# Editing a minibinder against an Epilithonimonas sorting domain

A lysine near the end of the target chain stood out at this site, because it met the binder through both its backbone and its charged side chain. The target was a Por secretion system C-terminal sorting domain-containing protein from Epilithonimonas, possibly just one domain of it, and the binder had 94 residues. All structures and binding outcomes here were computed predictions, and none was measured experimentally.

Target sequence: MVTLAADNSGKNGILIYKDNENFIVKSENNLDEVSVYDTVGRLIYISKNAKKEVLINKNNLPEGMYIIKAISRNTTITKKVLK

Starting binder: DDDDLEIEAKLEKKADGSYEVTITINGKKFKYRMHVFAPGEVSFEEVQNMLVGILLLLEDNPEAKRYFTENKNIPIRYEDDGRTYYILFELIEN

Computed backbone of the complex, before any changes:
Amino acid sequence: MVTLAADNSGKNGILIYKDNENFIVKSENNLDEVSVYDTVGRLIYISKNAKKEVLINKNNLPEGMYIIKAISRNTTITKKVLK
Amino acid sequence: DDDDLEIEAKLEKKADGSYEVTITINGKKFKYRMHVFAPGEVSFEEVQNMLVGILLLLEDNPEAKRYFTENKNIPIRYEDDGRTYYILFELIEN
Repeated sequence: MVTLAADNSGKNGILIYKDNENFIVKSENNLDEVSVYDTVGRLIYISKNAKKEVLINKNNLPEGMYIIKAISRNTTITKKVLK
Repeated sequence: DDDDLEIEAKLEKKADGSYEVTITINGKKFKYRMHVFAPGEVSFEEVQNMLVGILLLLEDNPEAKRYFTENKNIPIRYEDDGRTYYILFELIEN
């Protein structure tokens, strides 16, 4: 039952992706913060609800580039995402 | 132009207080020790926020992408709200 491989032998990463309606952030550990920034660095969304999954509805966001910052314990990921 | 290519930075604060950053450009990963210099103390929150600025730099500048992929030591002068930080990314493996 092992799909793989991967780097799951140690620390888990934070996964950032999207579907038709949301930017999606998942983590094995609680997410201390998830925030979204626009192309000039303005904060447009923030959640500090300590969940393992955060959904950010993007239907009302203009098309373009965004940066998602996700914080879990001692790990922070920032990732470019497009709507 | 997007190139649709993935840009990601992962920051880890290590047990000894040092910072490690893994930067992924187009599926290739580069791992650095991140040194931050500024007058006074620099908080972990400030370093976390710098990652957003660093991603914007990489997205806006193809030359910066190339520079990160071609150099072992990457000095950056980062300015935020009147405060200047000097950042050094020191490549530590692959």

That lysine was the target's Lys80. The binder's first strand ran antiparallel to the target's last, with binder Ile7, Ala9, Leu11 and Lys13 making backbone hydrogen bonds to target Lys80, Thr78, Thr76 and Asn74, respectively. Alongside it, the binder's first helix lay across the target's sheet, covering Ile67, Lys69 and their neighbours.

A script chose the edits. Each trial was made on, and compared with, the parent sequence, meaning the best design up to that point.

## Trial 1: D2E and L11K

Binder Asp2, in the N-terminal loop, only grazed target Lys80. Leu11, in the strand, paired its backbone with target Thr76 and rested its side chain there too. The modelled interaction was essentially unchanged, and the parent sequence stayed.

Glu2 found no lasting contact, while Lys11 paired with target Asn74. The strand had slipped by two residues, so that binder Leu5 now paired with target Lys80 and binder Ile7 with target Thr78. The new pairing probably made up for the old one.

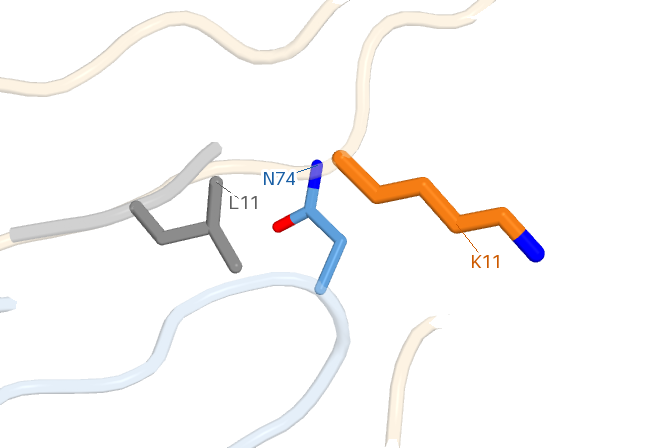
L11K near target Asn74, with the old binder laid onto the new pose; the old side chain is gray, the new one orange and target residues blue. The close-ups each come from a single predicted structure, whose polar contacts are dashed; a bond that most other predictions lack is treated as absent in the text.

## Trial 2: L11K and F44Y

The same replacement of Leu11, the partner of target Thr76, came with an edit to binder Phe44, a helix residue lying against target Asn74. The modelled interaction became much weaker, and the pair was dropped.

The binder could not be placed reliably, leaving no contacts to interpret. One possibility is that the slipped arrangement seen with Lys11 did not suit a tyrosine at 44, but this trial could not separate the edits.

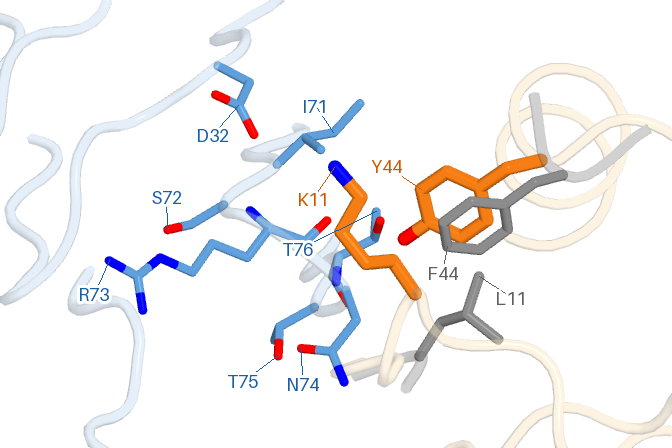
L11K and F44Y laid onto the earlier design's pose, near target Ile71, Arg73, Asn74 and Thr76.

## Trial 3: L11P and E12F

These edits replaced binder Leu11, at target Thr76, and Glu12, which brushed target Asn74 and Thr75. The modelled interaction held about level, so the parent sequence remained.

The pose moved, and the strand slipped as in trial 1. Pro11 sat against target Asn74, and Phe12 had no consistent partner. Proline lacks the backbone NH used in strand pairing, which may have favored a register that put it at the end of the paired stretch.

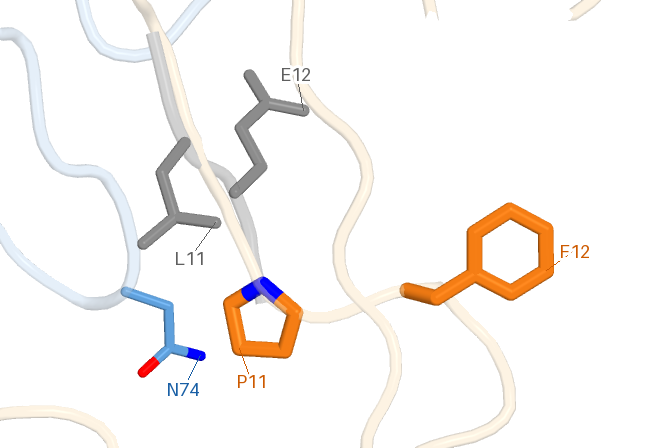
L11P and E12F near target Asn74, with the old binder laid onto the new pose.

## Trial 4: K10T

Binder Lys10 lay along target Thr75 and Ile77. With threonine there, the modelled interaction weakened sharply, and lysine was retained.

No dependable complex emerged. Threonine generally suits strands, so the likelier problem was reach: lysine's long hydrocarbon stem can cover a neighbouring isoleucine in a way that a short, branched side chain cannot.

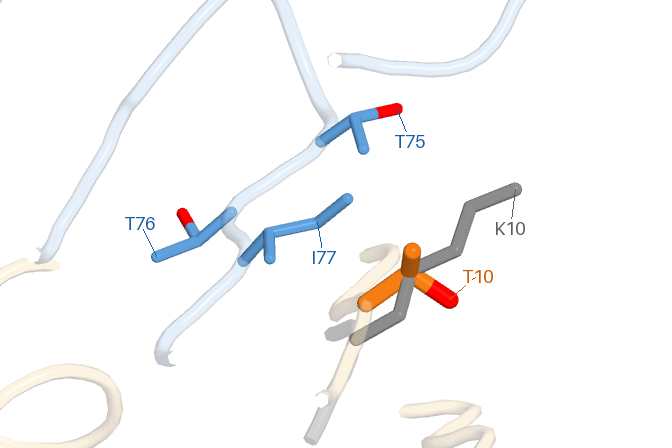
K10T laid onto the earlier design's pose, beside target Thr75, Thr76 and Ile77.

## Trial 5: L5S and L55G

Binder Leu5, in the loop, made only glancing contact with target Lys80, whereas Leu55, in the helix, nestled against target Ile67, Thr78 and Lys79. The result was a much weaker modelled interaction, and neither edit was kept.

The pose was too uncertain to read. Glycine would leave a hole in the nonpolar contact and could loosen the helix, making L55G the more plausible cause, although it was not tested alone.

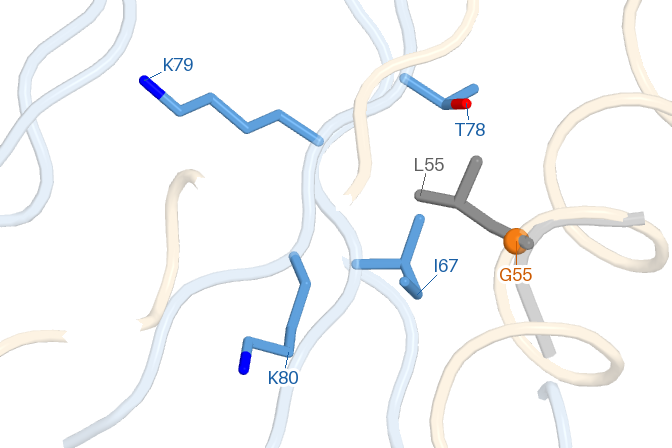
L55G beside target Ile67, Thr78, Lys79 and Lys80.

## Trial 6: F44Y

Here the only edit was to binder Phe44, whose ring leaned on target Asn74. The modelled interaction got stronger, and F44Y entered the parent sequence.

Tyr44 formed a hydrogen bond to the backbone of target Asn74. Backbone groups in a loop are often free to take a partner, and the added hydroxyl apparently supplied one. The same edit had been part of a much weaker predicted design in trial 2, so its value seemed to depend on keeping Leu11.

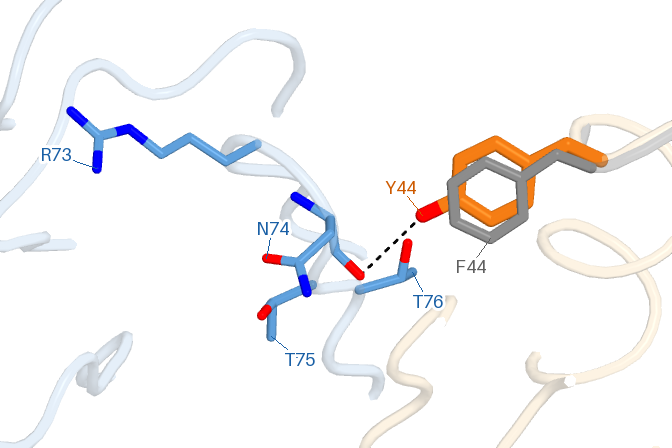
F44Y beside target Arg73, Asn74, Thr75 and Thr76.

## Trial 7: E8L

Binder Glu8, in the strand, rested against target Ile77 and Lys79. Leucine made the modelled interaction far weaker and was not adopted.

There was no trustworthy pose. Leucine might seem a natural partner for isoleucine, but glutamate offers both a short nonpolar stem and a negative tip near the target's lysine. Losing that charge complementarity may have mattered, even though no salt bridge had been seen from this position.

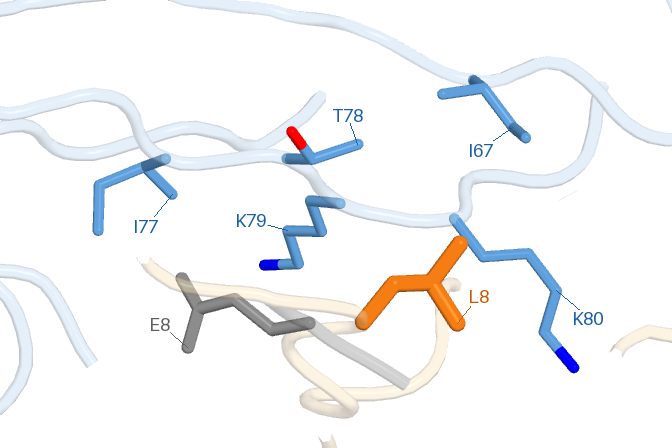
E8L near target Ile77 and Lys79, with Ile67, Thr78 and Lys80 also drawn.

## Trial 8: E12H

Binder Glu12 lay at the fringe of target Asn74 and Thr75. The modelled interaction got weaker with histidine, so the parent sequence stood.

His12 touched the same residues just as lightly. Elsewhere, binder Leu51 lost its contact with target Thr76 and Thr78, suggesting a change in how the helix sat. The local contacts did not explain why.

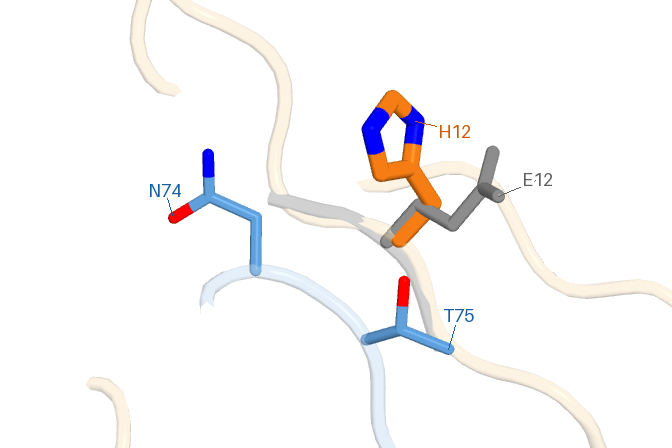
E12H beside target Asn74 and Thr75.

## Trial 9: D3E

In the parent sequence, binder Asp3 of the N-terminal loop lay against target Leu82. Lengthening it to glutamate made no real difference to the modelled interaction, and the edit was set aside.

Glu3 held no stable contact, and binder Asp4 took over at target Leu82. This end of the chain seemed loose enough for one residue to stand in for another.

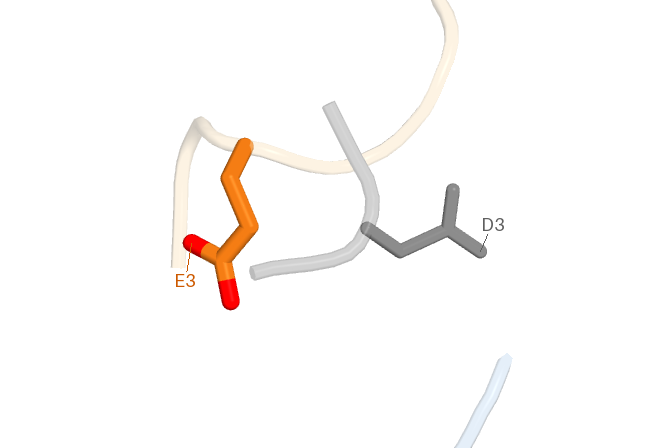
D3E with the old binder laid onto the new pose, and no target residue close enough to be drawn.

## Trial 10: E12S and Y44F

Binder Glu12, which skimmed target Asn74 and Thr75, became serine, while Tyr44, bonded to the target's Asn74 backbone, returned to phenylalanine. Together they weakened the modelled interaction, and the parent sequence was kept.

Ser12 remained marginal, and Phe44 only brushed target Asn74 and Thr76. Binder Leu51 again lost contact with target Thr76 and Thr78. Removing the tyrosine's hydrogen bond fitted the outcome, given trial 6, but serine may also have contributed.

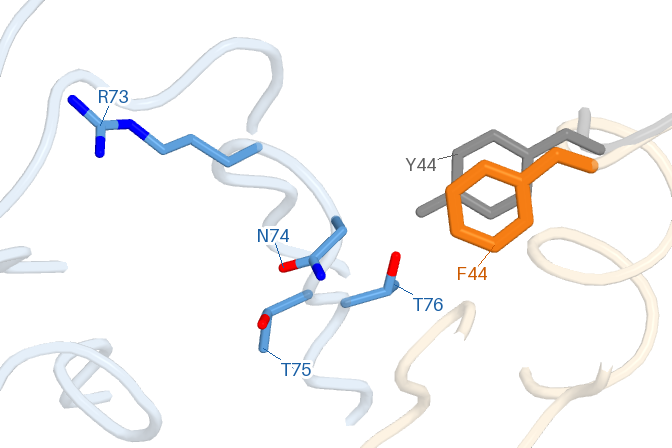
Y44F beside target Arg73, Asn74, Thr75 and Thr76.

## Trial 11: D3K

This edit reversed the charge of binder Asp3, next to target Leu82. The modelled interaction stayed much as it was, and aspartate remained.

Lys3 made only faint contact with target Leu82. With either charge tolerated, the position probably contributed little.

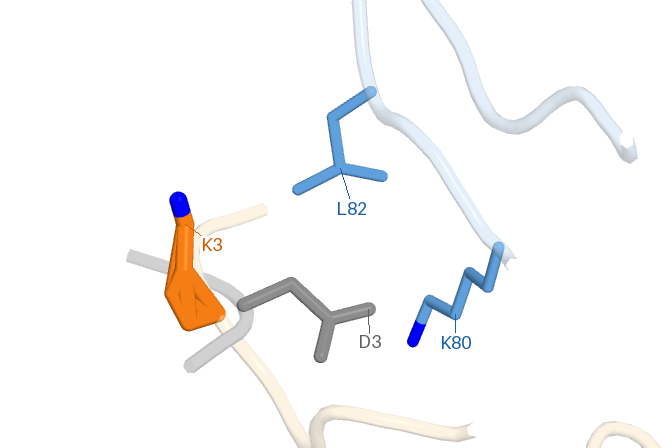
D3K near target Lys80 and Leu82.

## Trial 12: L11S

Binder Leu11, which met target Thr76 through both backbone and side chain, was changed on its own. A far weaker modelled interaction followed, and leucine stayed.

The complex could not be modelled with confidence. Serine can make the same backbone bonds, so leucine's nonpolar bulk probably helped hold the strand in register. That fitted the earlier trials, in which replacing it came with either a slipped strand or an unreliable pose.

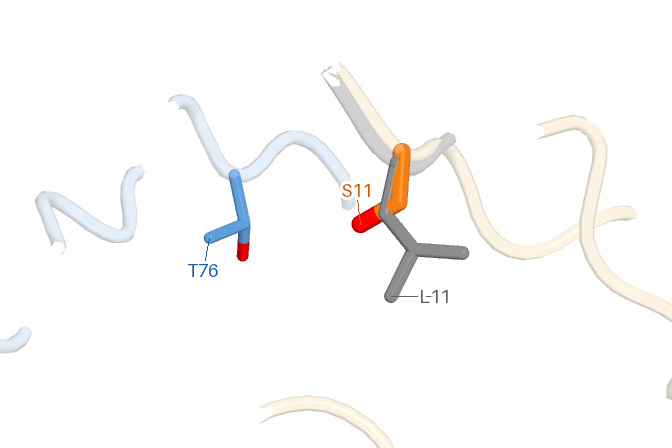
L11S beside target Thr76.

## Trial 13: I7K and L55F

Binder Ile7 paired through its backbone with target Lys80, and Leu55 sat against target Ile67, Thr78 and Lys79. The modelled interaction was much weaker after these edits, and both were discarded.

No credible pose resulted. Lys7 would bring positive charge near the target's lysines, and Phe55 might crowd a space that fitted leucine. Either could have been responsible.

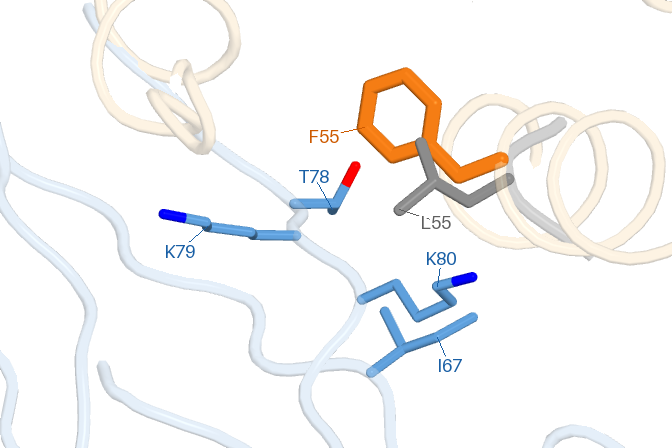
L55F laid onto the earlier design's pose, beside target Ile67, Thr78, Lys79 and Lys80.

## Trial 14: V52Y

Binder Val52, in the helix, was tucked among target Tyr37, Ile67 and Lys69. Tyrosine greatly weakened the modelled interaction, so valine was retained.

The binder's placement became uncertain. Valine already reached the target's sheet, and a large ring probably had no room there without lifting the helix away.

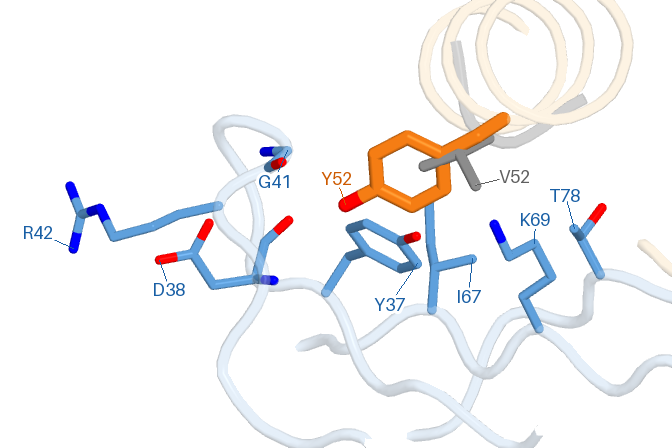
V52Y laid onto the earlier design's pose, with nearby target residues including Tyr37, Ile67 and Lys69.

## Trial 15: N49F

Binder Asn49, also in the helix, hydrogen-bonded to target Lys69. With phenylalanine, the modelled interaction came out far weaker, and the parent sequence was unchanged.

No reliable contacts could be assigned. Phenylalanine cannot replace the amide oxygen as a partner for lysine's ammonium group, and its bulk may have added to the cost.

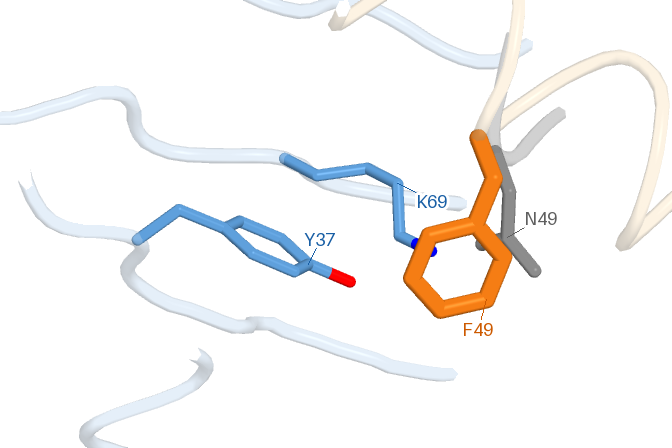
N49F laid onto the earlier design's pose, near target Tyr37 and Lys69.

## Trial 16: Q48M

Binder Gln48 reached from the helix to target Ile71 and Thr76, hydrogen-bonding to the latter. The modelled interaction became far weaker with methionine, which was not carried forward.

Again the pose was unresolved. Methionine has similar length and flexibility, so the missing amide was the likeliest explanation. Nonpolar contact alone apparently did not satisfy this spot.

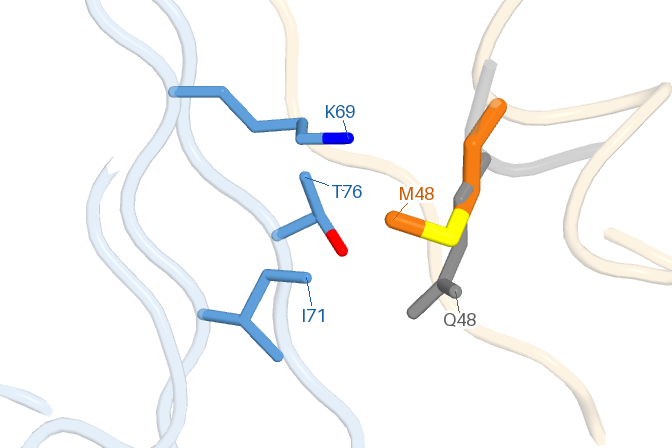
Q48M beside target Lys69, Ile71 and Thr76.

## Trial 17: L51T

Binder Leu51, in the helix, lay over target Thr76 and Thr78. Threonine made the modelled interaction much stronger, and L51T joined F44Y in the parent sequence.

Thr51 hydrogen-bonded to target Thr78. Leucine had covered a polar hydroxyl without giving it a partner, and the new side chain could provide one. Its smaller size may also have let the helix settle more comfortably.

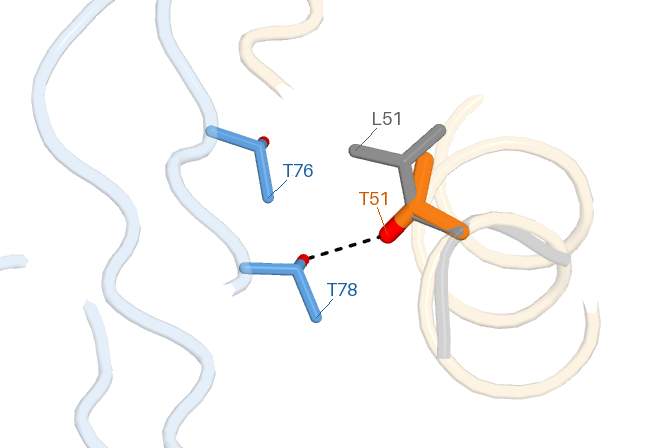
L51T beside target Thr76 and Thr78.

## Trial 18: D2Q

Binder Asp2 had only a passing contact with target Lys80. Removing its charge left the modelled interaction about the same, and the edit was not kept.

Gln2 made no persistent contact, much like Glu2 in trial 1. The side chain here seemed to matter little.

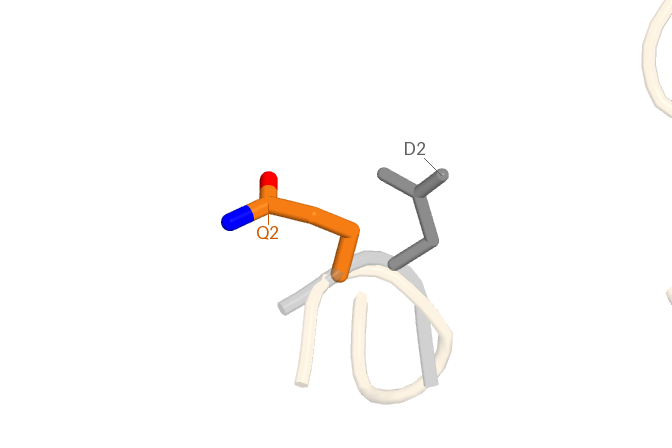
D2Q, with no target residue close enough to be drawn.

## Trial 19: E12L and E59Q

Binder Glu12 lightly touched target Asn74 and Thr75. Glu59, in the helix, lay against target Met65 and Lys80 and formed a salt bridge with the lysine. The modelled interaction got stronger, and both edits were carried forward.

Leu12 settled against target Asn74, which histidine and serine had only grazed. Gln59 kept its contact with target Met65 and Lys80, trading the salt bridge for a hydrogen bond. Closer packing at 12 may have helped, as might an amide that is easier than a charge to bury beside methionine. Neither edit was isolated, so the credit belonged to the pair.

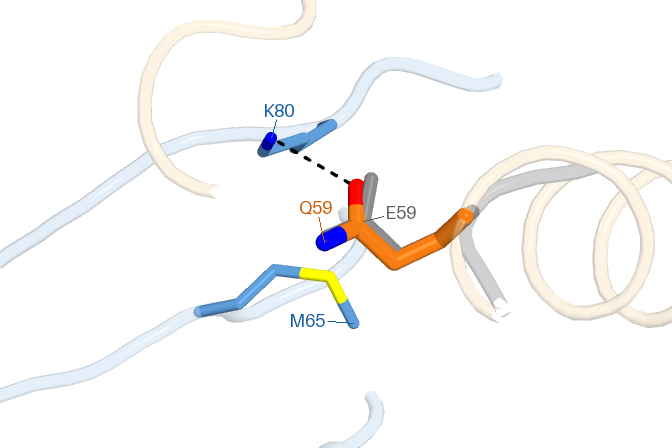
E59Q beside target Met65 and Lys80.

## The resulting design

The best design overall carried E12L, F44Y, L51T and E59Q. Its modelled interaction was much stronger than the starting binder's, and its interface was predicted with confidence.

Final binder: DDDDLEIEAKLLKKADGSYEVTITINGKKFKYRMHVFAPGEVSYEEVQNMTVGILLLLQDNPEAKRYFTENKNIPIRYEDDGRTYYILFELIEN

The original strand register was preserved. Binder Tyr44 now hydrogen-bonded to the backbone of target Arg73 as well as Asn74, and the binder's N-terminal loop made backbone contacts with target Lys80.

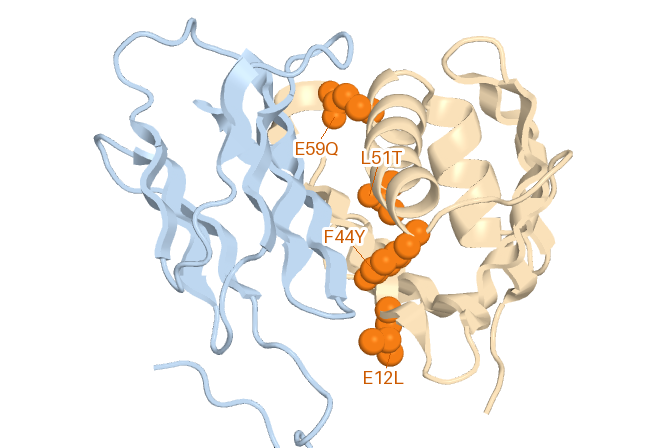
The whole final complex, with the target pale blue, the binder pale orange and side chains that differ from the start as orange spheres.

## What this target wants from a binder

The predictions favored a binder strand paired with the target from Asn74 to Lys80, through binder positions 7, 9, 11 and 13. Its side chains mattered too: leucine at 11 against target Thr76, glutamate at 8 by target Ile77 and Lys79, and a long lysine at 10 over target Thr75 and Ile77.

On the binder's helix, they favored hydrogen-bonding side chains wherever the target offered a polar group. That meant Tyr44 for the target's loop backbone, Gln48 for target Thr76, Asn49 for target Lys69 and Thr51 for target Thr78. Around target Ile67, the preferred binder residues were aliphatic and modest in size, namely Val52 and Leu55, with Leu56 present but untested. Binder Leu12 and Gln59 were favored as a pair, while side-chain changes at 2 and 3 made little difference.

The predictions argued against nonpolar replacements at binder positions 8, 48 and 49, short polar side chains at 10 and 11, histidine at 12 and a large ring at 52. Glycine and phenylalanine at 55 were also suspect, though each was tried only alongside another edit.